The target is a bacterial ESAT-6-like protein: MASGQIRMTPDTMRTRAGEYRTESENVQGVIEKMDSLLETLLTEWEGSASEAYANKFNELRPSFVAAKELIDDIATALDKTAEAVEVTDNQIASQFSM

The starting binder is a nanobody: QVQLVESGGGLVQPGRSLRLSCAASGYPISYGRMAWYRQAPGKQRELVASILASGSTNYADSVKGRFTISRDNGKNTVYLQMNSLKPEDTAVYYCNVNLIQYWGQGTQVTVSS

Folding the sequences together gives this model.
């Protein structure tokens, strides 16, 4: 059993890419919900405590963005692999169309 | 390094309009919350309007129906359209990114006869 064997069809690869993109959208949704909740907190709980929580979230924000970007990268890699497999299959098929 | 540069302020008569712009560099605004705050002399800085990446907006009661926040992710710029300006709108207007995190230098808006 060779490592690096591709066990997925191009169609399956694209389905998985879509699933990763859904998770990327979910991560973005968490960022936006936190922005909305913390905006409200800063208004309702004026003072250093609410600012401290907003600042803490701003420290973590790059990590959420990085996670989102990694998930998008995986989806893109799956799409590119699916395309590469299809190109190879088409080249083989055209060699036998006689 | 994040930089926010506001422009479009000035002296205008009551009832007139201004459009403020905030050009961001070093931060892609498409991921973040953008907002406009203002500070009048002797007063605390207050939220005027905010916009999330989704396009969802929030406005201070004093500006609802008169001001519109918008964003152009392609130009990495956020805008504040200010219509029906009143003397009470006189303040320095600040662009903000990500809840209190990054601030511009401010642009003066003065509404006076």
């Amino acid at each position: 059993m060779a490592s690096g064997q591709i066990r997925m069809t191009p169609d399956t690869m694209r389905t998985r890419a879509g699933e990763y993109r859904t998770e990327s959208e979910n991560v973005q949704g968490v960022i936006e919900k936190m922005d909305s909740l913390l905006e409200t907190l800063l208004t309702e709980w004026e003072g250093s405590a609410s600012e401290a929580y907003a600042n803490k979230f701003n420290e973590l924000r790059p990590s959420f963005v990085a996670a989102k970007e990694l998930i998008d990268d995986i989806a893109t890699a799956l799409d590119k692999t699916a395309e590469a497999v299809e190109v190879t299959d088409n080249q083989i098929a055209s060699q036998f169309s006689m | 390094q994040v930089q926010l540069v506001e422009s479009g302020g000035g002296l205008v008569q009551p009832g007139r309009s201004l459009r403020l712009s905030c050009a961001a560099s070093g931060y892609p605004i498409s991921y973040g919350r953008m907002a406009w705050y203002r500070q009048a002399p002797g007063k605390q800085r207050e939220l005027v309007a905010s916009i999330l990446a989704s396009g969802s907006t929030n406005y201070a009661d004093s500006v609802k129906g008169r001001f519109t926040i918008s964003r152009d992710n392609g130009k990495n710029t956020v805008y504040l359209q200010m219509n029906s300006l009143k003397p009470e709108d006189t303040a320095v207007y600040y662009c903000n990114v990500n809840l209190i995190q990054y601030w511009g230098q401010g642009t003066q808006v003065t509404v006076s006869s």

The site is helical, with acidic target residues E32, D35, E39 and E51, hydrophobic L38, L42 and V65, and basic R61 and K68. Numbering runs sequentially along each chain, not by an antibody scheme. All structures and outcomes here are computed, not measured. Each mutant is compared with the parent, the best design so far.

The binder's R33, in CDR1, rests against target D35 and forms a salt bridge with E39. What is the verdict on R33Y? Beneficial, by prediction, and this becomes the parent. Tyrosine touches both acids and hydrogen-bonds to E39, while binder I100 gains contact with target L42. A ring with a hydroxyl seems to suit this spot better than a flexible charge.

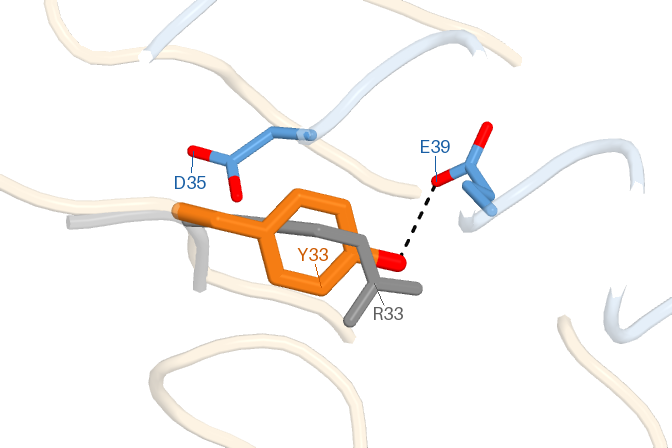
R33Y beside target D35 and E39, with the old side chain gray, the new one orange and target residues blue. The close-ups each come from a single predicted structure, whose polar contacts are dashed; the text counts only contacts that most of the models share.

In CDR2, binder A53 hydrogen-bonds to target E32 through its backbone. Briefly, what does A53S do to binding? Essentially nothing is predicted, so the parent stays. Serine hydrogen-bonds to target Q28 and E32, but these bonds may merely replace ones made with water.

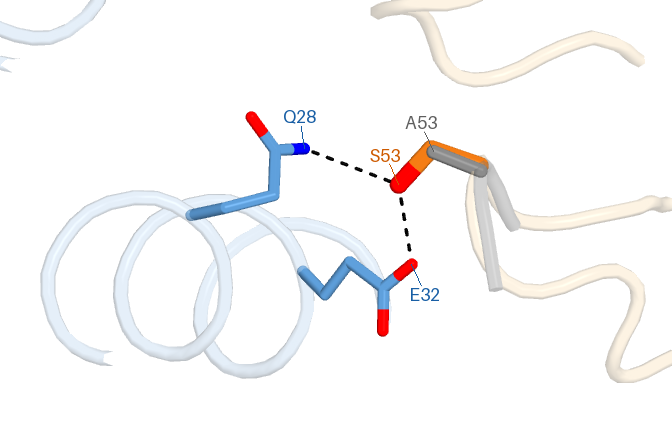
A53S with target Q28 and E32.

Binder Y31 touches target V65 and hydrogen-bonds to Q28 and E69, while I100, in CDR3, lies against L42, E51 and A54. Is Y31F+I100Q a weaker or stronger partner? Weaker, the prediction suggests. Phenylalanine keeps contact with V65 and E69 but loses the hydrogen bonds, and glutamine reaches only L42. Either loss could be responsible.

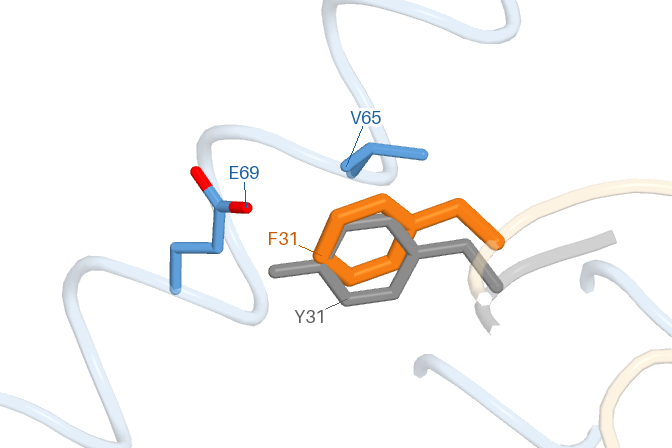
Y31F with target V65 and E69.

Binder N98 touches target R61 and makes a backbone hydrogen bond to target N58. Its neighbor L99 nestles among target D35, L38, E39 and L42. Would you expect N98H+L99H to improve, impair or maintain binding? It likely impairs it severely. The mutant has no reliable modelled placement, so we cannot say which histidine is at fault.

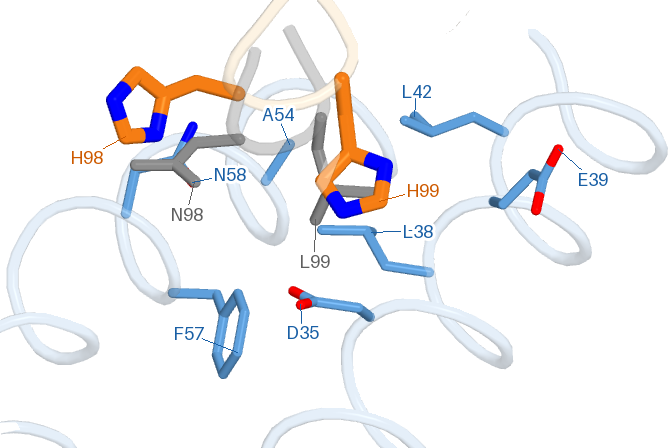
N98H+L99H near target D35, L38, E39, L42 and N58.

Return to binder I100, against target L42, E51 and A54. What happens with I100E alone? Predicted binding weakens. Glutamate keeps the L42 contact but brings a negative charge close to target E51. Repulsion and the loss of hydrophobic surface probably both contribute.

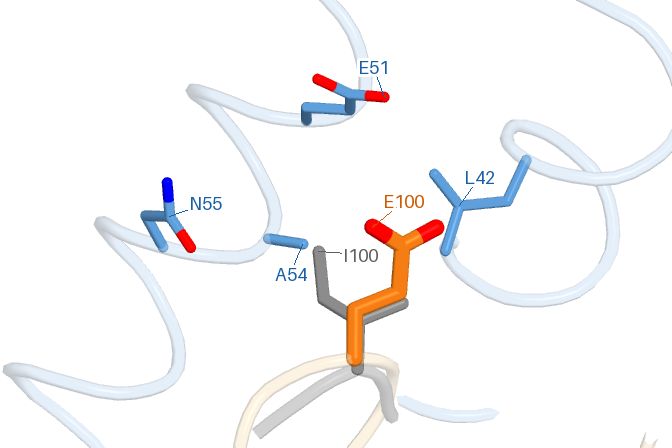
I100E with target L42, E51 and A54.

Binder S50 hydrogen-bonds to target E39, and L99 covers the patch around L38 and L42. Does S50N+L99N outperform the parent? No, it is predicted to fall far short, with no trustworthy bound arrangement. A small polar amide may cover that patch poorly, though S50N could also be to blame.

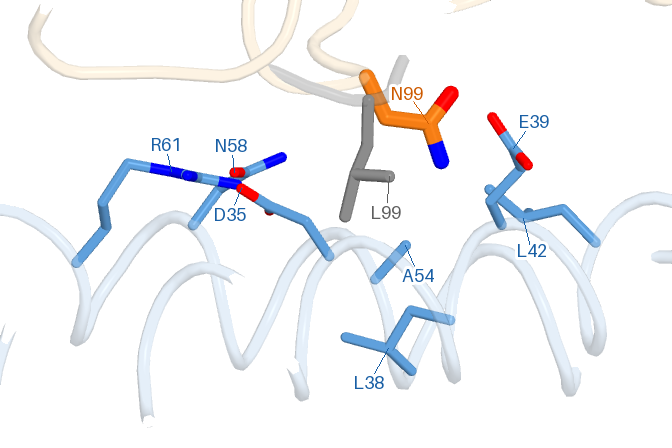
L99N, overlaid on the parent's pose, near target L38, E39 and L42.

The binder's own N58 hydrogen-bonds to target E39, while N98 meets target N58 and R61. Your verdict on N58R+N98D? Neutral in the model, and neither mutation is kept. The arginine forms a salt bridge with target E39 and a hydrogen bond to T40, and the aspartate pairs with R61. Stripping water from these charges may cost what pairing them earns.

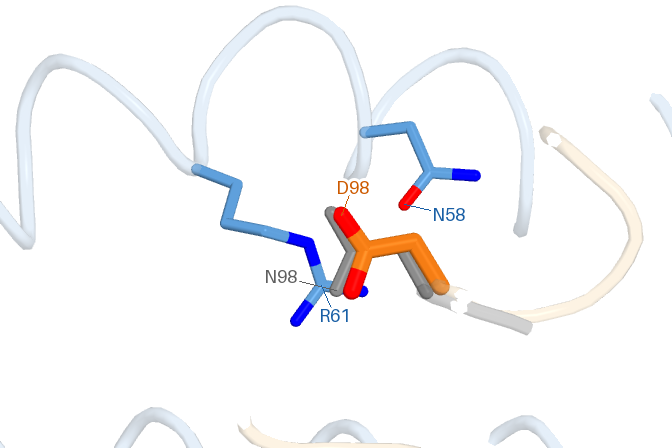
N98D with target N58 and R61.

Again take binder N98, beside target R61, and I100, against L42, E51 and A54. What does N98R+I100L do to predicted binding? Impairs it, and greatly. No dependable complex emerges. Arginine next to R61 could be repelled, but the leucine's part is unknown.

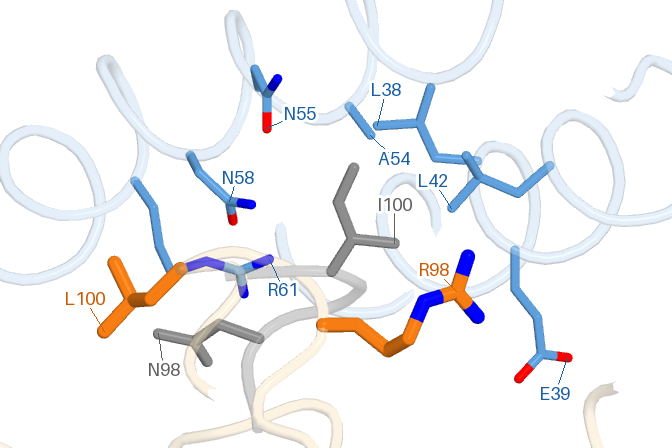
N98R+I100L, overlaid on the parent's pose, near target L42, A54, N58 and R61.

Binder G32 has no steady target contact, while S54 hydrogen-bonds to target E32 through backbone and side chain. Does G32S+S54G make a weaker or stronger partner? Stronger, according to the prediction, and both mutations carry forward. The new serine just grazes target R61, and glycine keeps the backbone bond to E32. Binder N98 gains a hydrogen bond to R61, while L99 loses touch with D35. The loops may settle more favorably, but neither mutation can claim the credit alone.

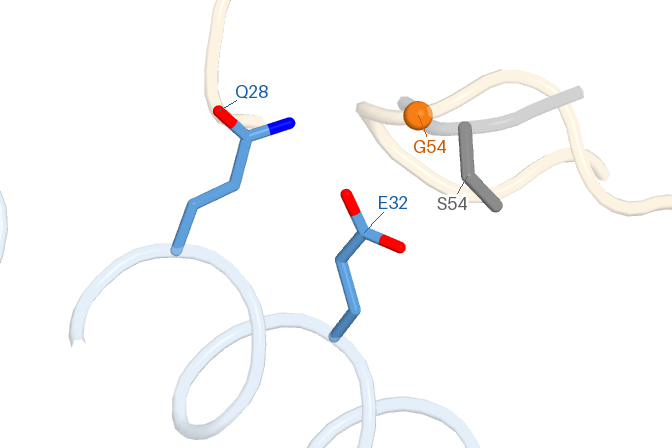
S54G with target Q28 and E32.

Binder Y31 now touches target V65, K68 and E69, with a backbone hydrogen bond to R61, and L99 lies against L38, E39 and L42. Should Y31M+L99H improve, impair or maintain binding? It likely improves it, giving a new parent. Methionine keeps V65, K68 and the backbone bond, trading E69 for Q28. Histidine retains leucine's contacts and hydrogen-bonds to target D35, although binder I100 leaves L42.

Histidine plausibly suits a patch that is part hydrophobic, part acidic. The gain belongs to the pair, but it suggests that N98H was the trouble in the earlier double histidine mutant, allowing for the different parent.

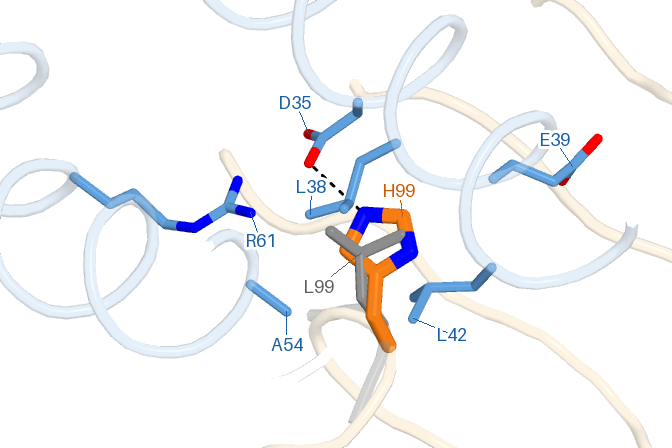
L99H with target D35, L38, E39 and L42.

Binder Y33 touches target D35, and both Y33 and S50 hydrogen-bond to E39. What happens if we go with Y33R+S50R? Predicted binding becomes far weaker, and the model finds no convincing fit. Despite the acids nearby, two long, positive side chains may crowd and repel each other.

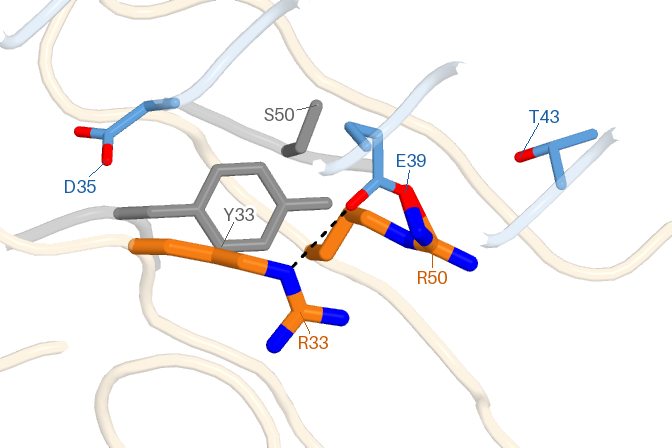
Y33R+S50R near target D35, E39 and T43.

Binder G54 holds target E32 through a backbone hydrogen bond. Can G54P outperform the parent? No, it is computed to do far worse. Proline touches E32, but that bond disappears, as does the one from binder N58 to target E39. Proline lacks a backbone NH and restricts the loop's shape, which could explain both losses.

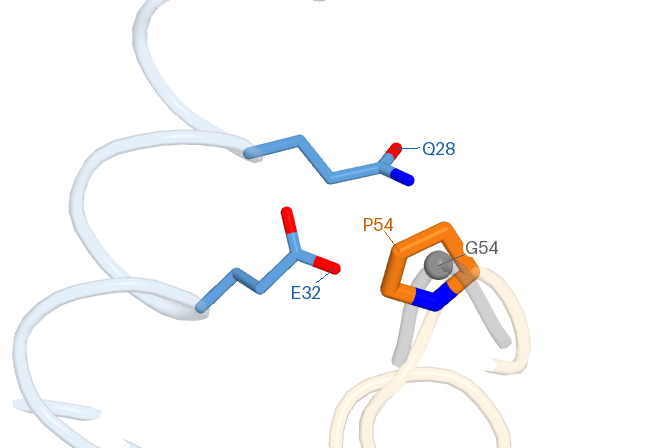
G54P with target Q28 and E32.

Binder M31 spans target Q28, V65 and K68, with its backbone bonded to R61. How would you judge M31T? Detrimental, the model says. Threonine retains only V65, probably because it lacks the reach of methionine or tyrosine.

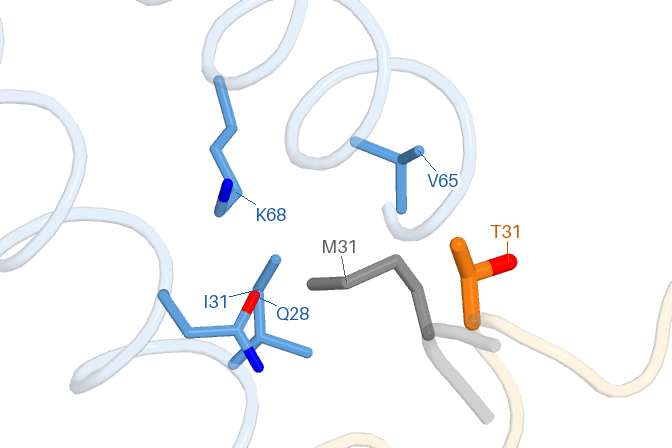
M31T with target Q28, V65 and K68.

Binder N98 hydrogen-bonds to target N58 and R61, while H99 bonds to D35 and touches L38, E39 and L42. Briefly, how does N98L+H99Y affect binding? It is predicted to impair it sharply, leaving no credible docked structure. Leucine's side chain cannot hydrogen-bond and tyrosine may be too large, but we cannot separate the two effects.

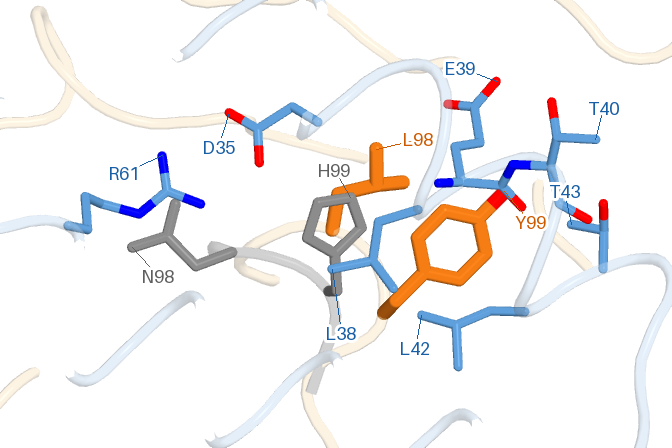
N98L+H99Y, overlaid on the parent's pose, near target D35, L38, E39, L42 and R61.

Binder S32 only brushes target R61, whereas H99 sits among D35, L38, E39 and L42. Is S32D+H99Y a weaker or stronger partner? Much weaker, as modelled, and its placement is uncertain. H99Y is shared with the previous mutant, which casts suspicion on tyrosine without isolating it.

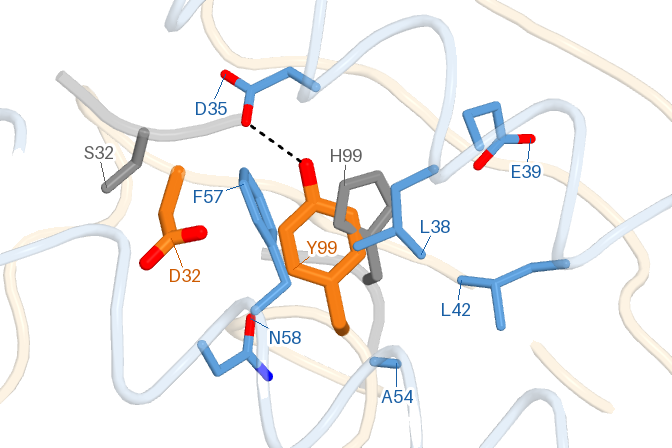
S32D+H99Y near target D35, L38, E39 and L42.

Stay with binder S32 and its faint contact with target R61. Would S32L improve, impair or maintain binding? It likely impairs it. Leucine touches R61 just as faintly, so the contacts do not explain the drop.

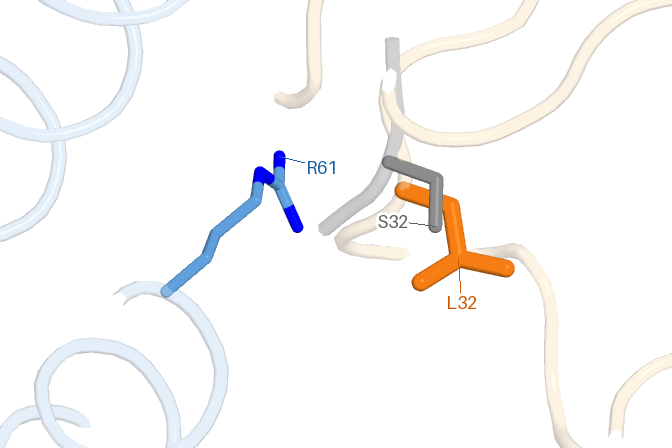
S32L with target R61.

Binder N98 bonds to target N58 and R61, and I100 rests against E51 and A54. What becomes of binding with N98Y+I100A? It is expected to weaken greatly, with no well-defined bound position. Tyrosine may crowd R61, alanine may leave a gap, or both.

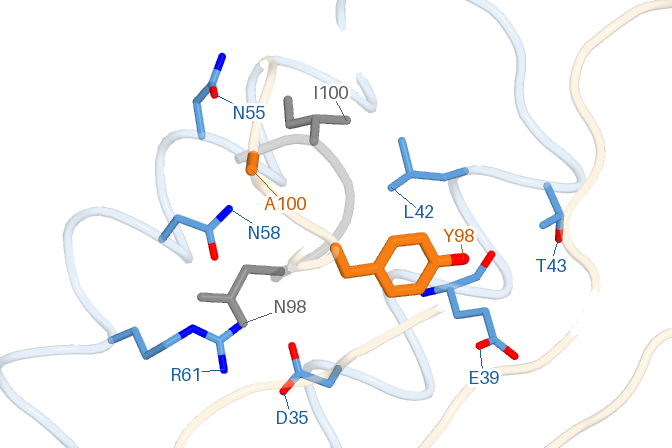
N98Y+I100A, overlaid on the parent's pose, near target L42, N58 and R61.

The best design overall carries Y31M+G32S+R33Y+S54G+L99H. It is predicted to bind far better than the start, with moderate confidence in the interface.

Its sequence is: QVQLVESGGGLVQPGRSLRLSCAASGYPISMSYMAWYRQAPGKQRELVASILAGGSTNYADSVKGRFTISRDNGKNTVYLQMNSLKPEDTAVYYCNVNHIQYWGQGTQVTVSS

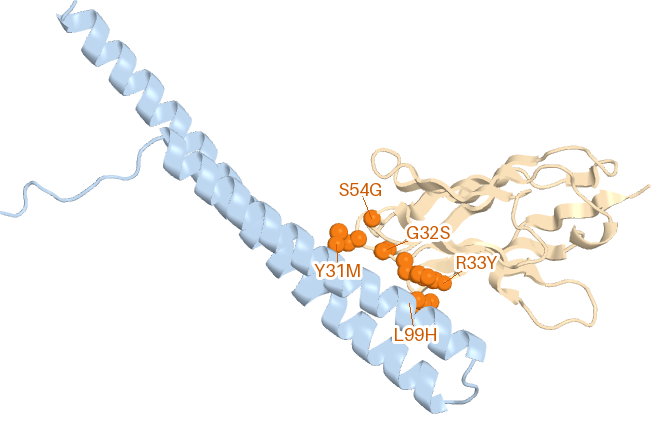
The final complex, with the target pale blue, the binder pale orange and side chains that differ from the start as orange spheres.

So what does this target want? The predictions favor neutral hydrogen-bonding groups around its E39, supplied by binder Y33, S50 and N58. At binder position 99 they favor histidine, which covers target L38 and L42 while bonding to D35. Position 31 wants a long side chain reaching target V65 and K68, and position 100 a hydrophobic one, like isoleucine, against E51 and A54. Position 98 seems to need a compact polar residue beside target R61, since every mutant with histidine, arginine, leucine or tyrosine there fares far worse, though always alongside another mutation. Small residues suit positions 32 and 54, with the backbone of 54 free to bond to target E32.

The predictions argue against proline at 54, leucine at 32, threonine at 31 and a negative charge at 100, and less certainly against asparagine or tyrosine at 99 and paired arginines at 33 and 50. Even on this highly charged surface, they favor a good fit over extra salt bridges.